# Interface mutations in an antibody Fv against dihydrofolate reductase

The starting design is an antibody Fv modeled against a loop-rich surface of dihydrofolate reductase from Bacillota.

Target: MKNLYMIVAMTEKTRAIGKNNDMLYHLPEDLKYFKQTTQGHTIVIGYNTYMSFPKRPLPNRKNIVLTRKNRVIEGVEILHSIEEVLDYAKVHSEEQIFICGGDTIYEQFMPYVSKLYLTVIEEETPVEAEAFFPEVDTDVWKKTEENPSKEWNGTTPNYTFTVWEKR

Starting design: VH: EVQLQQSGAELVRPGALVKLSCKASGFTISSHYLHWVKQRPEQGLELIGWINIAIRKTIYDPKFQDKASITADTSSNTAYLQLSSLTSEDTAVYYCARLGMFGRLYWGQGTTLTVSS VL: DIKMTQSPSSMSASLGESVTITCKASRDISDALSWYQQKPWKSPKTLIYYADDLADGVPSRFSGSGSGQDYSLTISSLESDDTATYYCLQDEKLLFTFGSGTKLELK

The predicted pose of the binder on its target:
Amino acid sequence: MKNLYMIVAMTEKTRAIGKNNDMLYHLPEDLKYFKQTTQGHTIVIGYNTYMSFPKRPLPNRKNIVLTRKNRVIEGVEILHSIEEVLDYAKVHSEEQIFICGGDTIYEQFMPYVSKLYLTVIEEETPVEAEAFFPEVDTDVWKKTEENPSKEWNGTTPNYTFTVWEKR
Amino acid sequence: EVQLQQSGAELVRPGALVKLSCKASGFTISSHYLHWVKQRPEQGLELIGWINIAIRKTIYDPKFQDKASITADTSSNTAYLQLSSLTSEDTAVYYCARLGMFGRLYWGQGTTLTVSS
Amino acid sequence: DIKMTQSPSSMSASLGESVTITCKASRDISDALSWYQQKPWKSPKTLIYYADDLADGVPSRFSGSGSGQDYSLTISSLESDDTATYYCLQDEKLLFTFGSGTKLELK
């Protein structure tokens, strides 16, 4: 789908993204990048990941929550399946739609997205994680942008903003 | 609801050692940054250090490297600040704080430590 | 090490007025700035985080703005309950640094 993308921060070696439905690292520049990249567009996010945000719905963008349960959340459109999200993307072809996780959501949408926004975090030791991003097959995906983070600090690992497109 | 319940006030002698506690509810300390902050009377706030078990790091501000020890017990969901070789300069209120997404801090109520002969 | 320069150190203002408190970081902090209200003998209360996000339960008369190195807290329509000391904090680095504080008193 030309208008369907994924955005995530993950560790380089293990592709770790979270534990207890929360992010592993505090990366303010990446949070700013996330807000700027998705602002004015549509996000699709799993229920547990949505509920982990301190401010809901995320402002200045359309929030779609993907859940199999019959839920009503004020200010949020609820969709119940991958097929419903794909149908939404077809009908709203002018919108840019970002899949924001969690891990099962990323795995399910990988075959359908056209662009990956991956923040890749260097790690020296394995982190304790419960959620992971699916493998990125480099025979299918080509890195088209690579920009290191502006700030390095001794208490946070170095990371790189990357954009990937299908070959 | 995120809450941090700190241990009660302490009155100790110079040269002693004290261990302050910070019990978390509404979240699991093993997957979040937990910080300790010092505020001396009529003075500003200064960071002591932080712990994050998931990334296996405990980091101290250089001023507290030889003063403070930060630990956590995941089974009791409690973080600890140990202060050694106490002097009058250690008389302060000590806060624990959980760092949330987007930098939102959740503060404990503070523990008053008085170091007096 | 990121230095936070907060001004003014103190101010007096009348009920219903608007005031602005500023913090300048020694380098770009990627909007990782928060504002706290502290009353005597109480822990800091989060007002604003991530430069302009209002914390739950905080009145909308509090607002944050700024980016890069320059940030502001604005309190509109001052109420007597706003008498407090206000601090900024940067969390770009996990070894937080704080502004020196602004004491606000109502006339």
């Amino acid at each position: 789908m030309k208008n369907l993308y994924m955005i995530v921060a993950m560790t380089e070696k293990t592709r770790a993204i979270g534990k207890n439905n929360d992010m592993l690292y505090h990366l303010p520049e990446d949070l700013k990048y996330f807000k700027q990249t998705t602002q004015g567009h549509t996000i699709v996010i799993g229920y547990n990941t949505y509920m982990s945000f301190p401010k809901r719905p995320l402002p200045n963008r359309k929030n779609i929550v993907l859940t199999r349960k019959n839920r009503v959340i004020e200010g949020v459109e609820i969709l119940h399946s991958i097929e419903e999200v794909l149908d939404y993307a077809k009908v709203h072809s002018e919108e840019q739609i970002f899949i924001c996780g969690g891990d099962t959501i990323y795995e399910q949408f990988m075959p359908y997205v056209s662009k990956l926004y991956l923040t890749v975090i260097e790690e020296e030791t394995p982190v304790e994680a419960e959620a992971f991003f699916p493998e990125v097959d480099t025979d299918v995906w080509k890195k088209t942008e690579e920009n290191p983070s502006k700030e390095w600090n001794g208490t946070t690992p170095n990371y790189t903003f990357t954009v990937w497109e299908k070959r | 609801e995120v809450q941090l319940q700190q241990s009660g006030a302490e009155l100790v002698r110079p040269g002693a050692l004290v261990k302050l506690s910070c019990k978390a509810s509404g979240f699991t300390i093993s997957s979040h940054y937990l910080h300790w902050v010092k505020q001396r009377p009529e003075q500003g706030l200064e960071l002591i250090g932080w712990i994050n078990i998931a990334i296996r790091k405990t980091i101290y501000d250089p001023k507290f490297q030889d003063k403070a020890s930060i630990t956590a017990d995941t089974s009791s969901n409690t973080a600890y600040l140990q202060l050694s070789s106490l002097t009058s300069e250690d008389t302060a209120v000590y806060y624990c704080a959980r760092l949330g997404m987007f930098g939102r801090l959740y503060w404990g109520q503070g523990t008053t430590l008085t170091v007096s002969s | 090490d990121i230095k936070m320069t907060q001004s003014p150190s103190s101010m007096s203002a009348s009920l219903g007025e608007s005031v602005t408190i500023t913090c300048k970081a020694s380098r770009d902090i990627s909007d990782a700035l928060s504002w706290y209200q502290q009353k005597p003998w109480k822990s800091p209360k989060t007002l604003i985080y991530y430069a302009d996000d209002l914390a739950d339960g905080v009145p909308s008369r509090f607002s944050g703005s700024g980016s890069g190195q320059d940030y502001s807290l604005t309190i509109s329509s001052l109420e007597s309950d706003d008498t407090a000391t206000y601090y900024c904090l940067q969390d770009e680095k996990l070894l937080f640094t704080f502004g020196s504080g602004t004491k606000l008193e109502l006339k």

Numbering is sequential along each chain. Binder residues carry a VH or VL label, and unlabeled residues belong to the target. CDR-H1 lies against Asn20 and Asp22, CDR-H2 reaches Pro126 through Glu128, and CDR-H3 covers the nonpolar Leu31, Phe53 and Pro54. VL rests on the helix bearing Pro28 and Lys32, and both chains meet at His26. No binder here has been made or assayed; all structures and outcomes are computed.

## Step 1: VH R56N and VL Y49R/D56Q

For the binder carrying VH R56N and VL Y49R/D56Q, predicted association is strongly disfavored relative to the start, which remains the working design. Originally, VH Arg56 hydrogen-bonds to the Pro126 backbone, VL Tyr49 lies against Pro54, and VL Asp56 grazes that proline. The variant cannot be placed reliably, so its contacts offer no explanation.

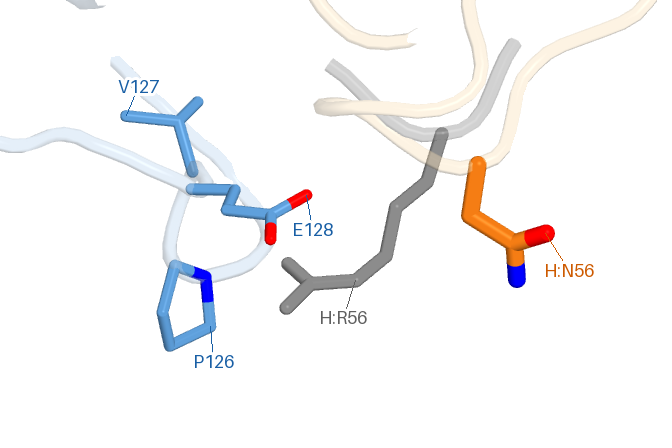
VH R56N overlaid on the earlier pose near Pro126 and Glu128, with the old side chain gray, the new one orange and target residues blue. Here and below, any dashes link polar atoms that lie close in one sampled model; the text counts only contacts that most of the models share.

## Step 2: VL E92K/L94F

Modeling suggests that VL E92K/L94F greatly loosens binding, and the pair is dropped. In the starting CDR-L3, VL Glu92 skims Pro28, Glu29 and Glu151, while VL Leu94 rests on His26. The variant's position is too uncertain to reveal the cause.

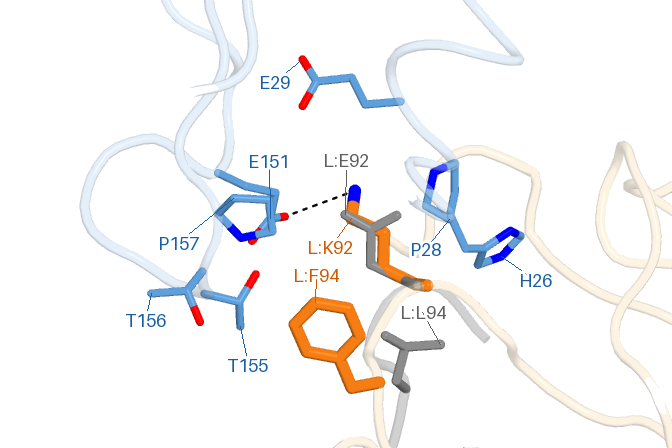
VL E92K/L94F near His26, Pro28 and Glu29.

## Step 3: VH S30G/R56L/F102Q

The predicted effect of VH S30G/R56L/F102Q on binding is negative, so the start is retained. VH Gly30 gives up only marginal contacts, but VH Leu56 cannot hydrogen-bond to Pro126 as arginine does. VH Gln102 still meets Leu31 and Pro54, although its polar amide probably suits them less than a phenyl ring. Hydrogen bonds to the His26 and Glu128 backbones also disappear.

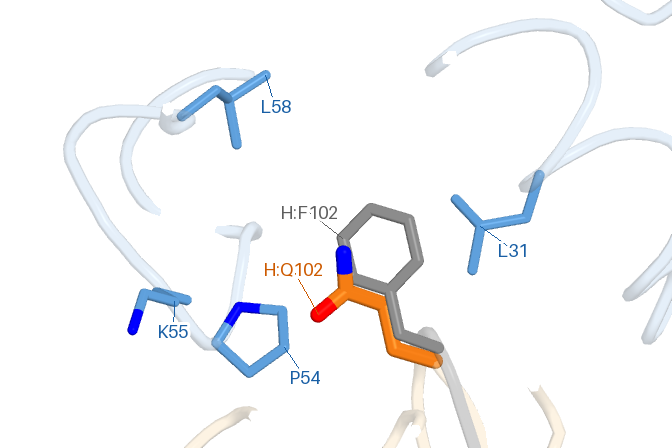
VH F102Q beside Leu31 and Pro54.

## Step 4: VH S31R and VL E92Y

With VH S31R and VL E92Y, modeled association seems to improve, and both enter the working design. VH Arg31 exchanges the serine's hydrogen bond to Asn20 for salt bridges with Asp22 and Glu130. VL Tyr92 packs against Pro28 and Glu29, hydrogen-bonds to Glu29, and binds Asn153 through its own backbone. Adding a positive charge and removing a negative one plausibly both suit these acidic surroundings.

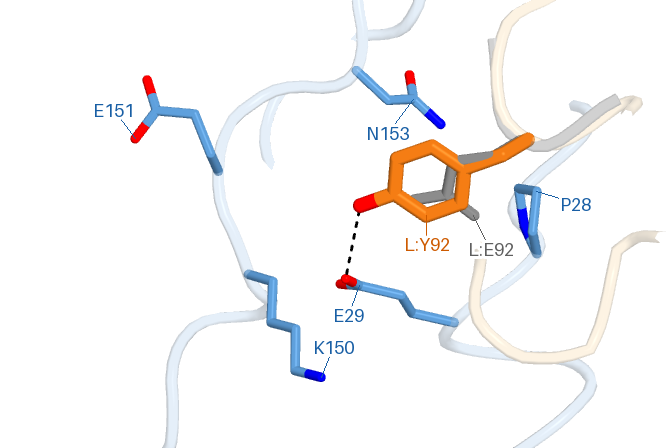
VL E92Y beside Pro28, Glu29 and Asn153.

## Step 5: VH N52K/F102W

The binder with VH N52K/F102W is a stronger predicted hit than the working design and replaces it. Where asparagine only brushes Leu24, the longer VH Lys52 hydrogen-bonds to the Met23 and Leu24 backbones. VH Trp102 keeps the phenylalanine's contacts with Leu31, Pro54 and Leu58 and adds Lys55. Added reach, a broader ring or both may account for the gain.

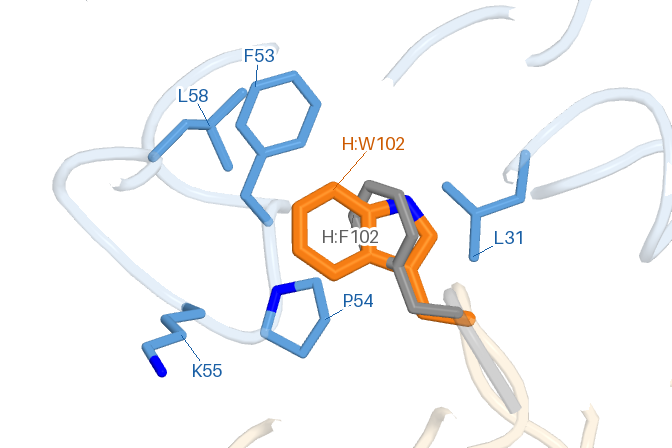
VH F102W among Leu31, Pro54, Lys55 and Leu58.

## Step 6: VH G103P and VL Y49R

Once VH G103P and VL Y49R are made, the binder is expected to grip more loosely, and neither is kept. VH Pro103 adds packing against His26 and Leu31 but may constrain CDR-H3. In the framework, VL Arg49 stays on Pro54 without the tyrosine's hydrogen bond to its backbone.

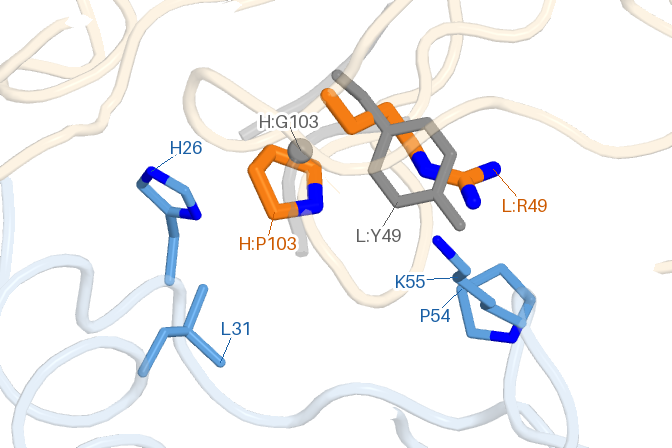
VL Y49R and VH G103P near His26, Leu31 and Pro54.

## Step 7: VH R31S/M101R

For the binder carrying VH R31S/M101R, computed association is disfavored, and the working design stands. VH Ser31 returns to Asn20, giving up the bridges to Asp22 and Glu130. VH Arg101 retains the methionine's packing on Phe53 and Pro54 and adds Met23, but a charge among these nonpolar residues may be costly.

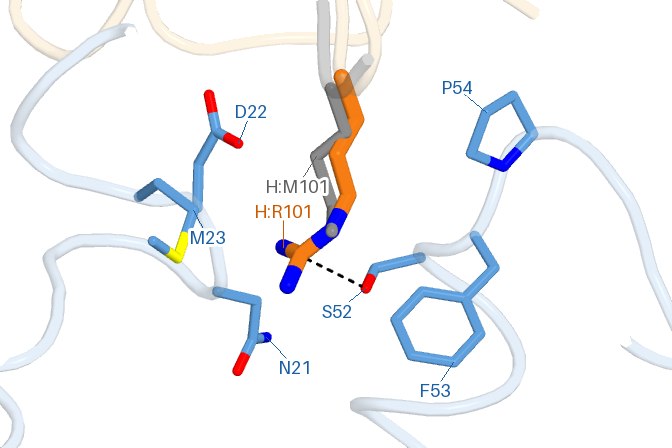
VH M101R near Met23, Phe53 and Pro54.

## Step 8: VL D28Q/Y50T/D53E

The modeled complex suggests that VL D28Q/Y50T/D53E leaves binding essentially unchanged, and the set is not adopted. VL Gln28 loses a salt bridge to Lys150. The smaller VL Thr50 keeps Leu31, leaves Lys32 and hydrogen-bonds to Lys35, while VL Glu53 moves its salt bridge from Lys55 to Lys35. The new contacts may offset the losses.

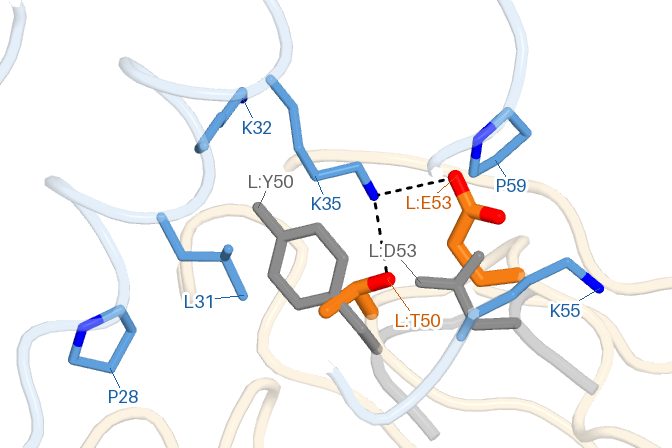
VL Y50T/D53E near Leu31, Lys32, Lys35 and Lys55.

## Step 9: VH R31S/Y106L and VL Y49F

The predicted effect of VH R31S/Y106L and VL Y49F is neutral, and none is carried forward. VH Ser31 forfeits the arginine's salt bridges, VL Phe49 stays on Pro54 without a hydrogen bond, and VH position 106 remains outside the interface. The contacts do not explain why these losses are tolerated.

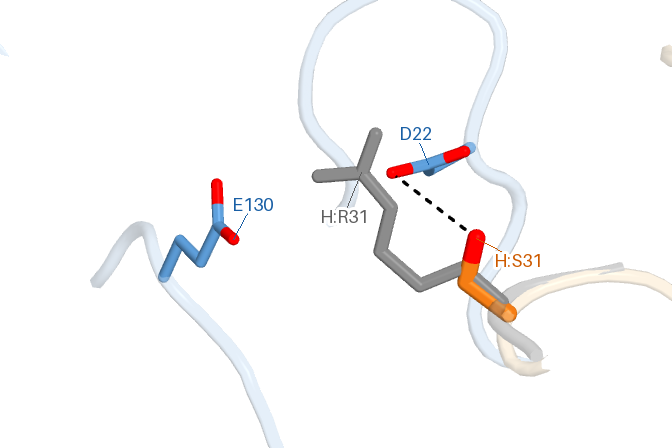
VH R31S beside Asp22 and Glu130.

## Step 10: VH G100Y and VL D31W/Y50Q

With VH G100Y and VL D31W/Y50Q, modeled association seems to deteriorate, and the set is discarded. VH Tyr100 gains hydrogen bonds to Asn21 and the Ser52 backbone, and VL Trp31 engages Lys32 more fully. VL Gln50, however, keeps Leu31 but loses Lys32 and Lys35. That loss, or the added bulk, may outweigh the gains.

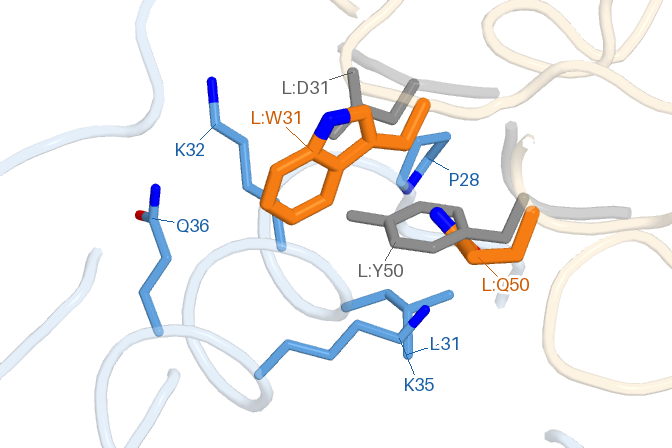
VL D31W/Y50Q near Leu31, Lys32 and Lys35.

## Step 11: VH L99M and VL A32L

The binder with VH L99M and VL A32L is a weaker predicted hit and is set aside. VH Met99 holds His26 but loses Met23, while VL Leu32 meets only Pro28, as alanine does. The bridge from VL Asp53 to Lys55 also goes, suggesting that the new shapes disturb the wider fit.

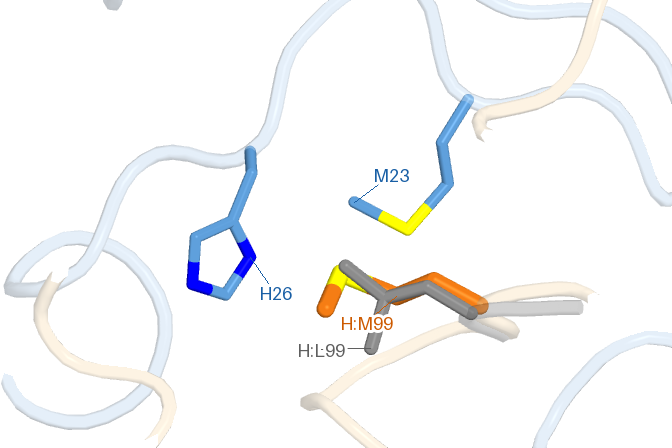
VH L99M beside Met23 and His26.

## Step 12: VL D28E/Y50M

Once VL D28E/Y50M is made, the binder is expected to grip about as tightly as the working design, which stays. VL Glu28 loses the Lys150 bridge despite keeping its charge. VL Met50 gives up Lys35 and the hydrogen bond to Lys32 but still covers Leu31 and Lys32, so nonpolar packing may suffice here.

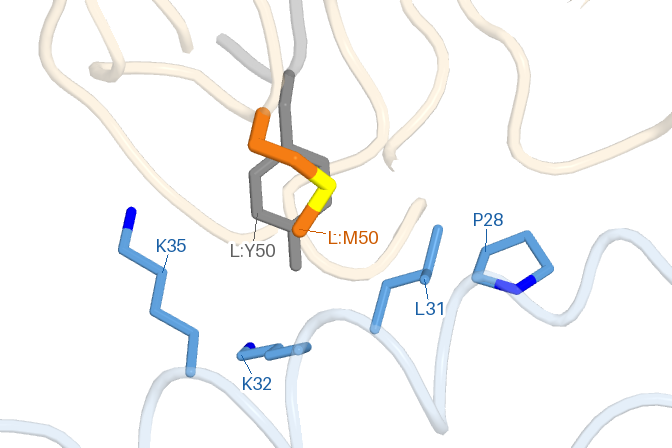
VL Y50M beside Leu31, Lys32 and Lys35.

## Step 13: VL K93Q/L94D

For the binder carrying VL K93Q/L94D, predicted association is on par with the working design, and the pair is not retained. VL position 93 makes only glancing contact either way. VL Asp94 trades packing on His26 for hydrogen bonds to Thr155 and Thr156, perhaps just repaying the cost of taking a carboxylate out of water.

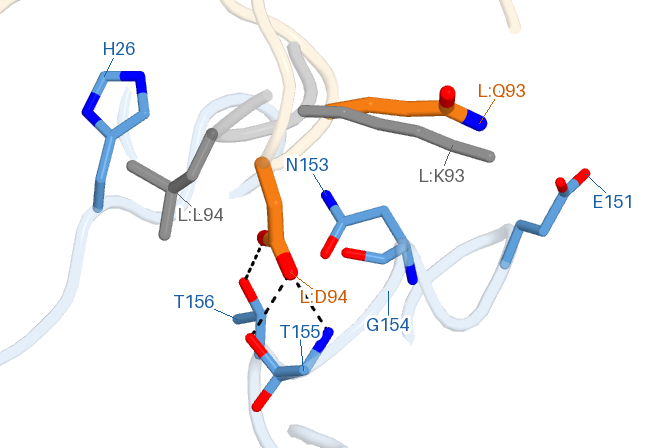
VL K93Q/L94D near His26, Asn153, Thr155 and Thr156.

## Step 14: VH S30R/A54T and VL L94D

The modeled complex suggests that VH S30R/A54T with VL L94D tightens binding, and this becomes the working design. VH Arg30, at a previously idle position, forms a salt bridge with Glu128, as VH Arg31 now does too. VH Thr54 turns a faint contact into packing and a backbone-to-backbone hydrogen bond with the same glutamate. VL Asp94 again leaves His26 for Thr155 and Thr156, this time adding Trp152 and Gly154. Step 13 hints that the gain depends on the VH mutations or on retaining VL Lys93.

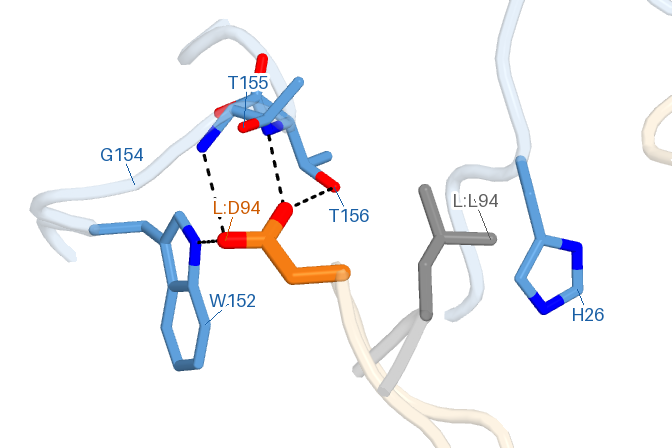
VL L94D near His26, Trp152, Thr155 and Thr156.

## Step 15: VH R31S and VL K93E

The computed effect of VH R31S and VL K93E is negative, and both are rejected. VH Ser31 loses the bridges to Asp22, Glu128 and Glu130. In the working design, VL Lys93 pairs with Glu29 and lies against Trp152 and Thr156. Glutamate loses these contacts, plausibly because Glu29 repels it, and neighboring VL Asp94 releases Trp152.

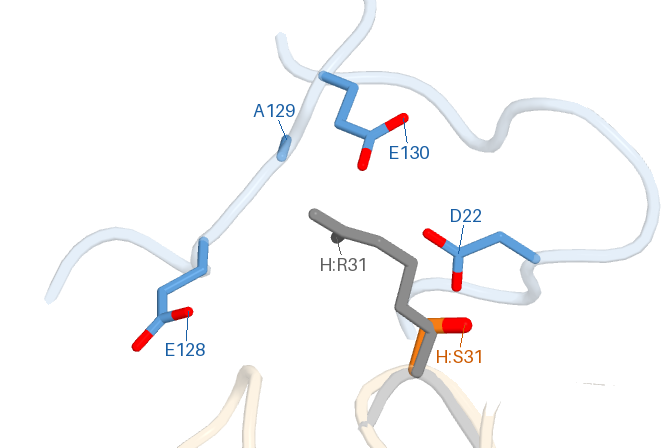
VH R31S near Asp22, Glu128 and Glu130.

## Step 16: VH T54I/I59P and VL D94S

With VH T54I/I59P and VL D94S, predicted association seems to weaken, so the working design is kept. VH Ile54 loses the backbone hydrogen bond to Glu128, while VH Pro59 still touches Thr155. The short VL Ser94 reduces the aspartate's network to hydrogen bonding with Thr155. VH Arg31 also loses its glutamate salt bridges, so the penalty may be spread across both chains.

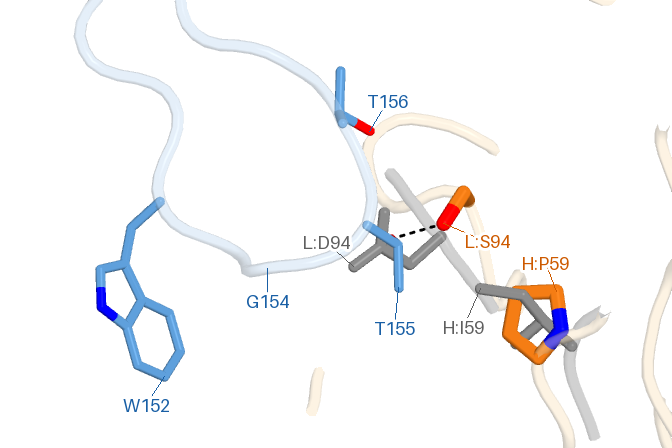
VL D94S and VH I59P near Trp152, Thr155 and Thr156.

## Step 17: VH R31S/T54N and VL Y50F

The binder with VH R31S/T54N and VL Y50F is a comparable predicted hit and does not replace the working design. VH Asn54 preserves the backbone bond to Glu128, and VL Phe50 preserves the helix packing without the hydrogen bonds. VH Ser31 again loses the salt bridges, though a new one from VH Arg56 to Glu128 may compensate.

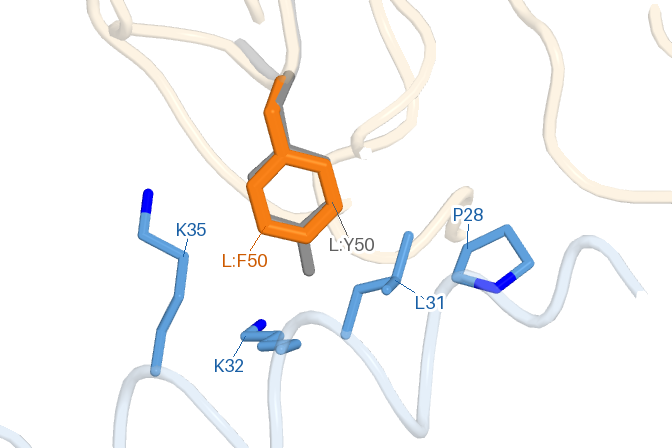
VL Y50F beside Pro28, Leu31, Lys32 and Lys35.

## The resulting design and what the target favors

The best design comes from step 14 and carries VH S30R/S31R/N52K/A54T/F102W and VL E92Y/L94D. It is predicted to bind far better than the start, with a confidently modeled interface.

Final design: VH: EVQLQQSGAELVRPGALVKLSCKASGFTIRRHYLHWVKQRPEQGLELIGWIKITIRKTIYDPKFQDKASITADTSSNTAYLQLSSLTSEDTAVYYCARLGMWGRLYWGQGTTLTVSS VL: DIKMTQSPSSMSASLGESVTITCKASRDISDALSWYQQKPWKSPKTLIYYADDLADGVPSRFSGSGSGQDYSLTISSLESDDTATYYCLQDYKDLFTFGSGTKLELK

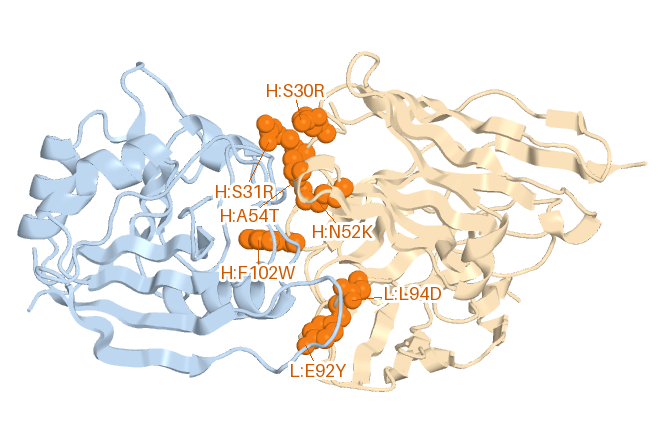
The whole final complex, with the target pale blue, the binder pale orange and side chains that differ from the start as orange spheres.

Because every step combines mutations, preferences at single positions are inferences. The predictions favor a nonpolar center, with VH Leu99 on Met23 and His26, VH Met101 on Phe53 and Pro54, and a large aromatic at VH 102 over Leu31, Pro54 and Leu58. VH Tyr33 and VL Asp91, never varied, hydrogen-bond to His26.

Around this center, they favor basic side chains facing the target's acids: arginines at VH 30 and 31 toward the Asp22, Glu128 and Glu130 cluster, and VL Lys93 toward Glu29. VH Arg31 is nevertheless dispensable in some combinations. Also favored are long hydrogen-bond donors at VH 52 and 56, a backbone bond from VH 54 to Glu128, VL Tyr92 on Pro28 and Glu29, and, in this setting, VL Asp94 against the loop from Trp152 to Thr156. VL 50 is more permissive, accepting phenylalanine, methionine or threonine in the combinations tried.

The predictions disfavor sets that put polar or charged side chains on the Pro54 patch (VH 101, VH 102, VL 49), replace VH Arg56, reverse the charge of VL Lys93, or enlarge VL Ala32 or the CDR-H3 glycines, even when the larger residue adds contacts.